Q: What surface of the XisI protein does this nanobody cover?

A: It covers a set of strands bearing hydrophobic side chains, bordered by a helix and by loops carrying tryptophan and charged residues. The structures and binding effects described here are all predicted rather than measured.

Q: Here are the sequences, each numbered sequentially, without antibody numbering.

Target: MDRLKRYREIVQEVFTDYHQINQKSGSTTESALAFDQLQDQYLLLLMGWWKDERIKSVMIHIRLKDNKIWIEEDWTEEGVATDLLQKGIPPEEIVLAFHPPHLRQYSEFANAPRVTYGQSH

Starting nanobody: EVQLVESGGGLVQPGGSLTLSCAASGSTSGIYAMAWYRQAPGKKRELVAGIIYMGRTNYMDSVKGRFTISRDNAKNSVYLQMNSLRAEDTAVYYCAAEVIRARGGFTLEEYWGQGTLVTVSS

Modelled complex:
């Protein structure tokens, strides 16, 4: 199986799992998936309300680039990279390209290169 | 679990200024929004100002132009700068946090501080 085809399938499976769990949970939030396989952009959007405040945010954003999986946004509690590792993606294929509020201490991604100039994202 | 600790309340004359601080500790990953509420005696608790992770702010009408909410992500803290204070601003001010947890869906958990008293009196 083509490595990138396998990665696309895994990424979409992980996103779909998060979306389906949210739909079944009785959550007051609504999630939506947006997959653009032509540009290899994968988004999970969250929409809802907290009191009178509109919640509308990209919760997970992954892109495939340079034969690696780039995590551009990740609001998941345990880190979406954990889900990718559990599905067999090697840590050297994953790049953490962002600084989420719950960013894990990098202990799971000793090999992941940091994006030079722009690691703040 | 997230713990919120407010500080900066006190007695101030009309027209004066105070800065409220709220420090978050514990499992602070996933904090999506933080807000200040206030409750005056005999009144319902009301939203004063909120700030989301992306920096978007919201204010109740009566404090617009006088109060400014800001966030320091490095310190897990939110601030409320209160200027041109009026007697009607007298209340206990509460910090609140909205946390997104990715367990069985994206659920919203709400955490509150114990409150800090602001008294505006001559």
């Amino acid at each position: 199986m083509d490595r990138l085809k396998r990665y696309r399938e895994i990424v979409q499976e992980v996103f779909t799992d998060y979306h389906q769990i949210n739909q079944k949970s009785g959550s007051t939030t609504e999630s939506a998936l947006a997959f653009d396989q032509l540009q290899d952009q994968y988004l999970l959007l969250l929409m809802g309300w907290w009191k009178d405040e509109r919640i509308k945010s990209v919760m997970i954003h992954i892109r495939l680039k340079d034969n690696k999986i780039w995590i551009e946004e990740d609001w998941t509690e345990e880190g979406v990279a954990t889900d990718l590792l559990q599905k067999g993606i090697p840590p050297e294929e994953i790049v953490l390209a962002f600084h989420p509020p719950h960013l894990r201490q990098y202990s799971e991604f000793a090999n992941a290169p940091r994006v030079t100039y722009g690691q703040s994202h | 679990e997230v713990q919120l600790v407010e500080s900066g309340g006190g007695l101030v004359q009309p027209g004066g200024s105070l800065t409220l601080s709220c420090a978050a500790s514990g499992s602070t990953s996933g904090i999506y929004a933080m807000a200040w509420y206030r409750q005056a005696p005999g009144k319902k608790r009301e939203l004063v100002a909120g700030i989301i992770y992306m920096g978007r702010t919201n204010y109740m009408d009566s404090v617009k132009g006088r109060f400014t909410i800001s966030r320091d992500n490095a310190k897990n803290s939110v601030y409320l700068q209160m200027n041109s204070l009026r007697a009607e601003d007298t209340a206990v001010y509460y910090c609140a946090a909205e946390v997104i947890r990715a367990r069985g869906g994206f659920t919203l958990e709400e955490y509150w501080g114990q409150g800090t008293l602001v008294t505006v009196s001559s």

What happens with the binder changes Gly30Arg and Ala102Ser?

A: Gly30 in CDR1 grazes target Trp75, and Ala102 in CDR3 rests on target Thr76. This variant is predicted to bind far more tightly and becomes the incumbent. Arg30 lies against target Trp75 and Thr76 and hydrogen-bonds to their backbone, while Ser102 bonds to the backbone of target Glu77. Securing this loop probably helps, but the pose also shifts, and neither change is isolated.

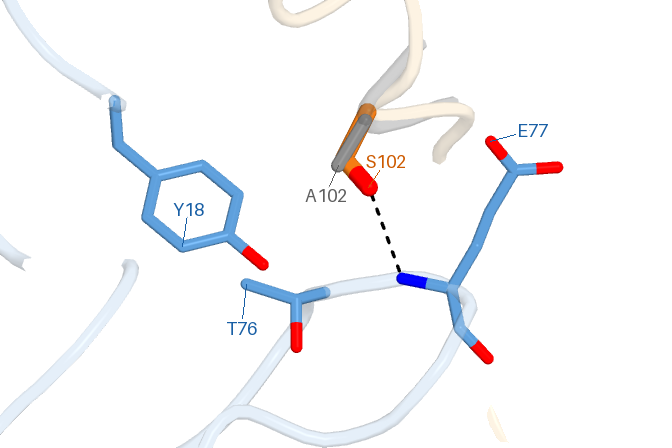
Ala102Ser beside target Thr76 and Glu77, with the old side chain gray, the new one orange and target residues blue. Here and below, any dashes link polar atoms that lie close in one sampled model; only those that persist from model to model count as bonds in the text.

Q: What about Ile31Asp with Phe106Leu?

A: Ile31 only brushes target Trp75, whereas Phe106 in CDR3 nestles among target Tyr18, Asn22, Leu44, Leu46, Met59 and Thr76. The predicted loss is large, with no reliable pose. Leucine may underfill this mostly hydrophobic pocket, though the new charge could also contribute.

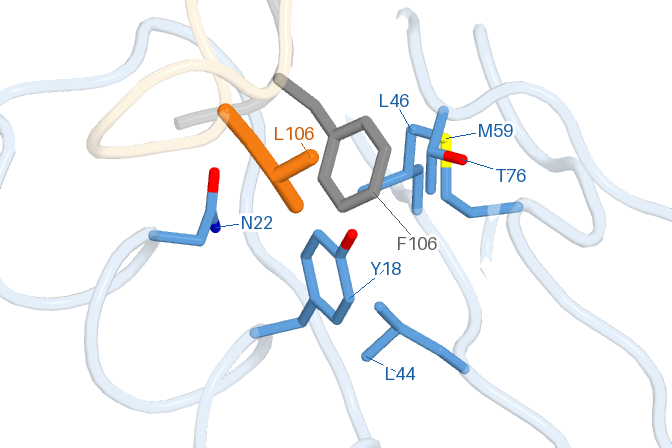
Phe106Leu among target Tyr18, Leu44, Leu46 and Met59.

Q: And Ile31Val with Ile100Arg?

A: Ile31 is peripheral, while Ile100 in CDR3 leans on target Met59 and Trp75. The variant is far inferior by the score and cannot be placed with confidence. Putting a charge against those nonpolar side chains seems the likelier cause.

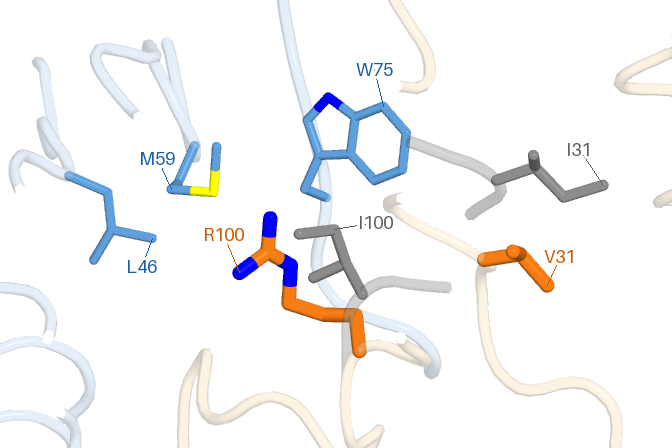
Ile100Arg and Ile31Val with target Leu46, Met59 and Trp75.

Q: How do Arg103Phe and Leu108Asp fare?

A: In CDR3, Arg103 forms a salt bridge with target Glu78 and a backbone hydrogen bond to Glu77, and Leu108 touches target Trp50. This variant is predicted to bind far more weakly. Its pose is uncertain, but removing a charge pair while bringing a carboxylate toward tryptophan is plausibly costly.

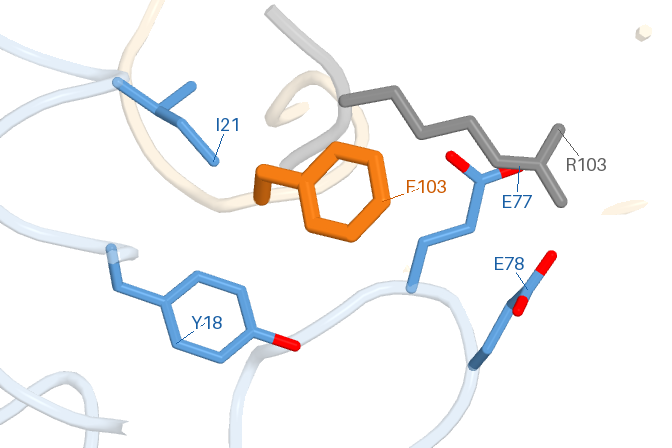
Arg103Phe near target Glu77 and Glu78.

Q: What of Arg30Gly with Phe106Trp?

A: Arg30 holds target Trp75 and Thr76, and Phe106 occupies the pocket. The two designs are about level by the score, so the incumbent stays. In a shifted pose, Gly30 gives up the loop hydrogen bonds, while Trp106 newly reaches target Ile60 and Trp75. A loss and a gain may be cancelling.

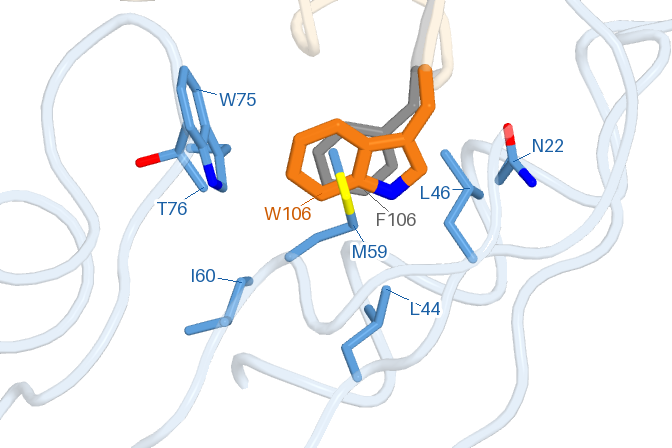
Phe106Trp among target Leu44, Leu46, Met59, Ile60 and Trp75.

Q: What do Ser102Tyr and Arg103His do?

A: Both old residues hydrogen-bond to target Glu77, and Arg103 pairs with target Glu78. The result is a predicted loss. The pose moves, Tyr102 turns to Tyr18 and Ile21 on the target's helix, and His103 finds no stable partner. The helix contacts apparently cannot replace the hold on the acidic loop.

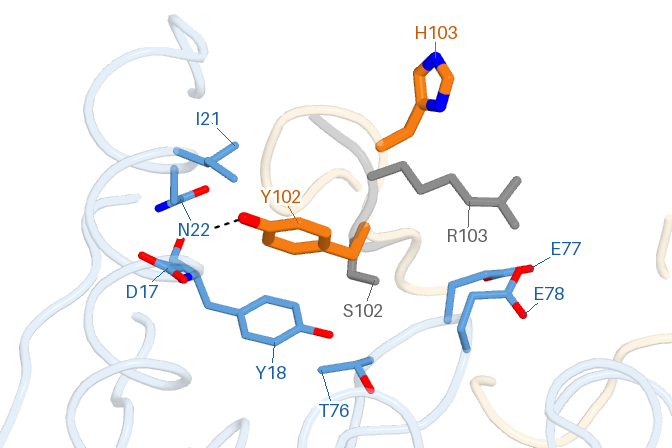
Ser102Tyr and Arg103His with target Tyr18, Ile21, Glu77 and Glu78.

Q: And Tyr32Ser with Gly105His?

A: Tyr32 in CDR1 lies against target Ile55 and Trp75 and hydrogen-bonds to Ser57. Gly105 in CDR3 skims the target's helix. Binding is predicted to be far weaker, and no dependable pose emerges. Serine probably sacrifices the ring's packing, and histidine may crowd the helix.

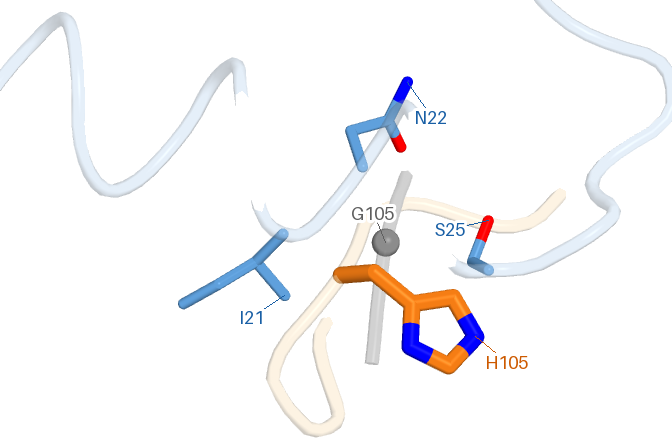
Gly105His beside target Ile21, Asn22 and Ser25.

Q: How about Ala33Leu and Glu98Leu?

A: Ala33 in CDR1 has no consistent contact, and Glu98 in CDR3 touches and hydrogen-bonds to target Trp50. A predicted gain makes this variant the incumbent. Both leucines meet Trp50, as does the binder's framework Tyr37, and Leu33 also touches target Glu53. A nonpolar surround seems to suit the indole ring enough to outweigh the polar contacts lost.

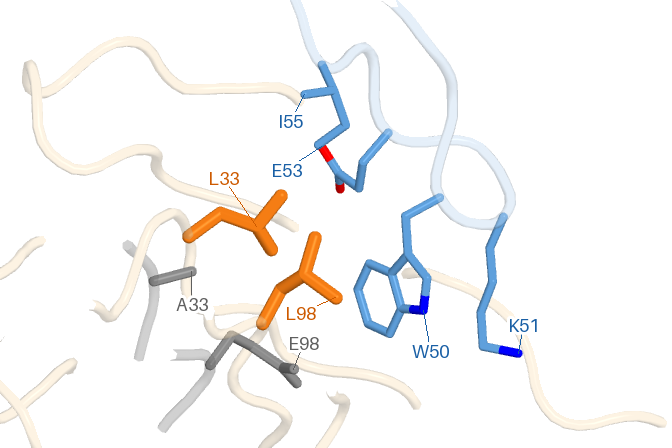
Glu98Leu and Ala33Leu around target Trp50 and Glu53.

Q: What follows from Ile31Trp and Phe106Tyr?

A: Ile31 still grazes target Trp75, and Phe106 sits in the pocket. By the score, this variant is far inferior. Trp31 stays marginal and Tyr106 keeps similar packing, so the contacts explain little. Burying a hydroxyl may be costly, as may losing the backbone bond to target Thr29 and binder Arg103's salt bridge to target Glu77.

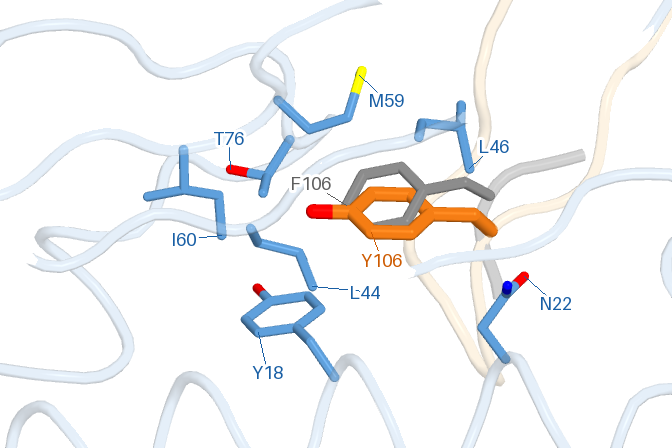
Phe106Tyr among target Leu44, Leu46 and Met59.

Q: And Gly50Ala with Phe106Trp?

A: Gly50 in CDR2 scarcely reaches target Glu53, and Phe106 rests on the pocket's leucines and methionine. The variant is predicted to bind more tightly and takes over as incumbent. Ala50 adds little contact, while Trp106 extends to target Ile60, Trp75 and Thr76. Fuller packing is the likely reason, though alanine may contribute, since tryptophan brings no net gain alongside Arg30Gly.

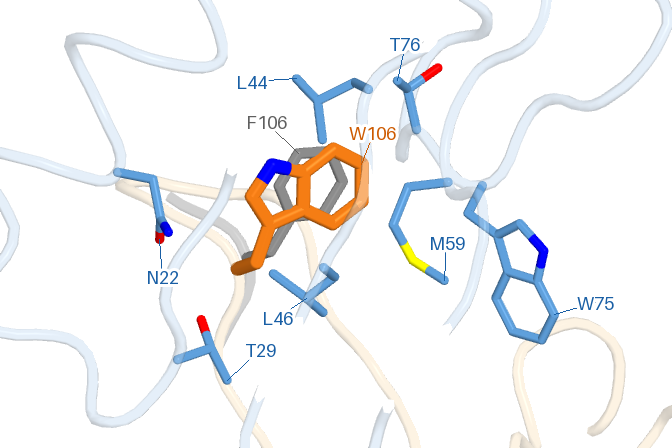
Phe106Trp with target Leu44, Leu46, Met59, Trp75 and Thr76.

Q: What about Tyr53Met and Asn58Lys in CDR2?

A: Binder Tyr53 hydrogen-bonds to target Ser57 and touches Trp75, and binder Asn58 bonds to target Glu53. Predicted binding is essentially unchanged, and neither change is kept. Met53 makes no lasting contact, but Lys58 forms a salt bridge with target Glu53, which may compensate.

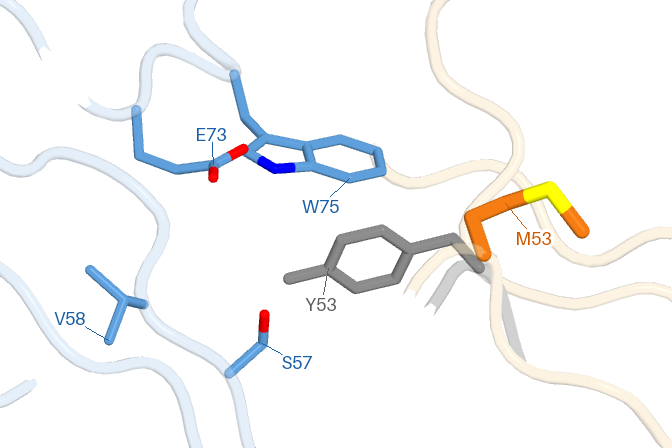
Tyr53Met near target Ser57 and Trp75.

Q: How does Arg30Gly do with Glu110Asp?

A: Arg30 bonds to the target backbone from Trp75 to Glu77. Glu110 in CDR3 touches target Trp50 and pairs with Lys51. The variant roughly ties by the score, leaving the incumbent in place. Gly30 loses those bonds, and Asp110 trades the salt bridge for a hydrogen bond to Trp50. New packing of binder Leu98 and Leu108 on target Ile55 may offset this, or Arg30 may matter less than its contacts suggest.

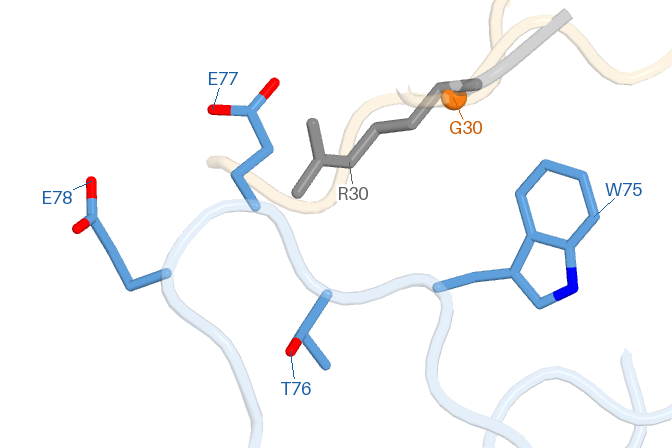
Arg30Gly beside target Trp75, Thr76 and Glu77.

Q: And Tyr32Glu with Tyr53Phe?

A: Tyr32 covers target Ile55, Ser57 and Trp75 and bonds to the Lys56 backbone, while Tyr53 bridges target Ser57 and Trp75. This variant is predicted to bind more weakly. Glu32 bonds to Ser57 but leaves Trp75, and Phe53 keeps Trp75 without the hydrogen bond. Reduced aromatic cover on Trp75 may be responsible, along with binder Arg30's lost bonds to that loop.

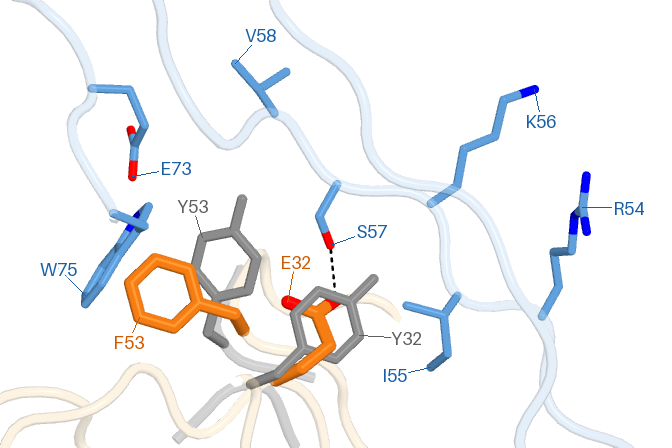
Tyr32Glu and Tyr53Phe with target Ile55, Lys56, Ser57 and Trp75.

Q: What do Ala96Met and Gly105Tyr bring?

A: Both CDR3 residues make only glancing contact, Ala96 with target Trp50 and Gly105 with target Ile21, Asn22 and Ser25. The outcome is a predicted loss. The larger side chains do press on those partners, but other contacts slip, including binder Ser102's backbone bond to target Glu77. The added bulk may unsettle the surrounding fit.

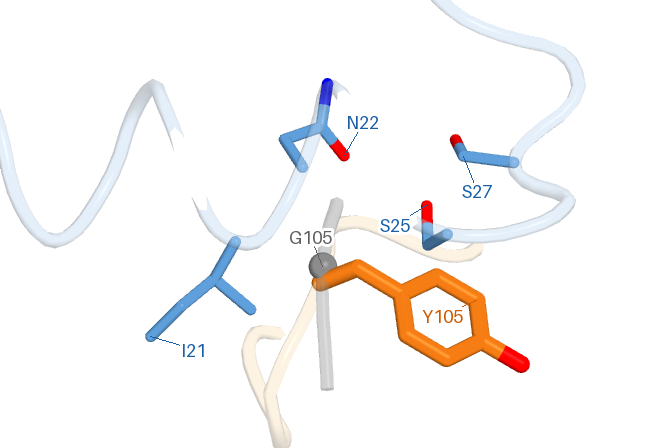
Gly105Tyr beside target Ile21, Asn22 and Ser25.

Q: What happens with Ile100Lys and Leu108Gln?

A: Ile100 sits on target Leu46 and Met59, and Leu108 on target Thr29. A large loss is predicted. Lys100 retains only Met59, and Gln108 hydrogen-bonds to target Thr28 instead. As with arginine, a charge at binder position 100 probably suits the hydrophobic strands poorly, though the glutamine may share the blame.

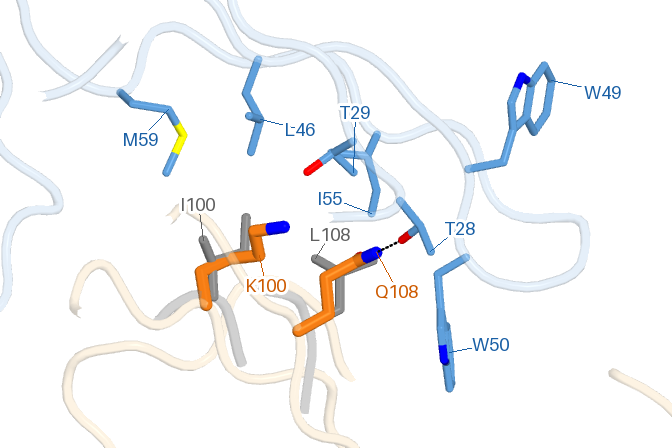
Ile100Lys and Leu108Gln with target Thr28, Thr29, Leu46 and Met59.

Q: Which design ranks highest overall?

A: It carries Gly30Arg, Ala33Leu, Gly50Ala, Glu98Leu, Ala102Ser and Phe106Trp, and is predicted to bind far more tightly than the start, with a confidently modelled interface.

Its sequence: EVQLVESGGGLVQPGGSLTLSCAASGSTSRIYLMAWYRQAPGKKRELVAAIIYMGRTNYMDSVKGRFTISRDNAKNSVYLQMNSLRAEDTAVYYCAALVIRSRGGWTLEEYWGQGTLVTVSS

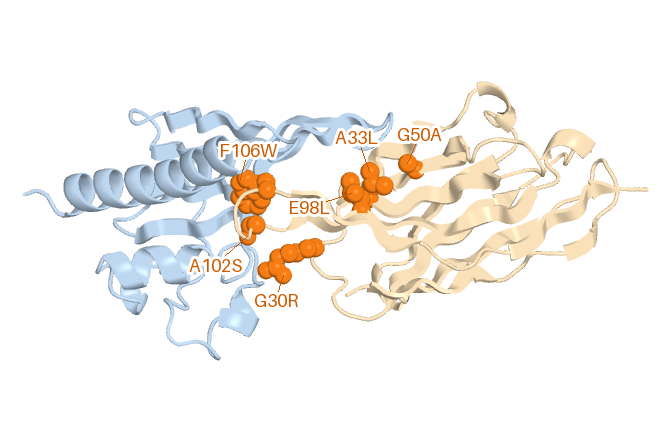
The whole complex, with the target pale blue, the binder pale orange and side chains that differ from the start as orange spheres.

Q: What does this target want from a binder?

A: The predictions favor a hydrophobic centre: binder Trp106 in the pocket around target Leu44, Leu46 and Met59, with Ile100 alongside. They also favor binder Leu33 and Leu98 around target Trp50, and an aromatic residue at binder position 32 against target Ile55 and Trp75. At the rim, hydrogen-bonding Ser102 and positive Arg103 suit the target's Glu77 and Glu78 loop, while binder positions 30, 53, 58 and 110 appear more tolerant.

Because the changes come in pairs, these individual preferences are inferences. With that caution, the predictions argue against positive charge at binder position 100, leucine or tyrosine at 106, polar residues at 108, and bulky replacements for Gly105.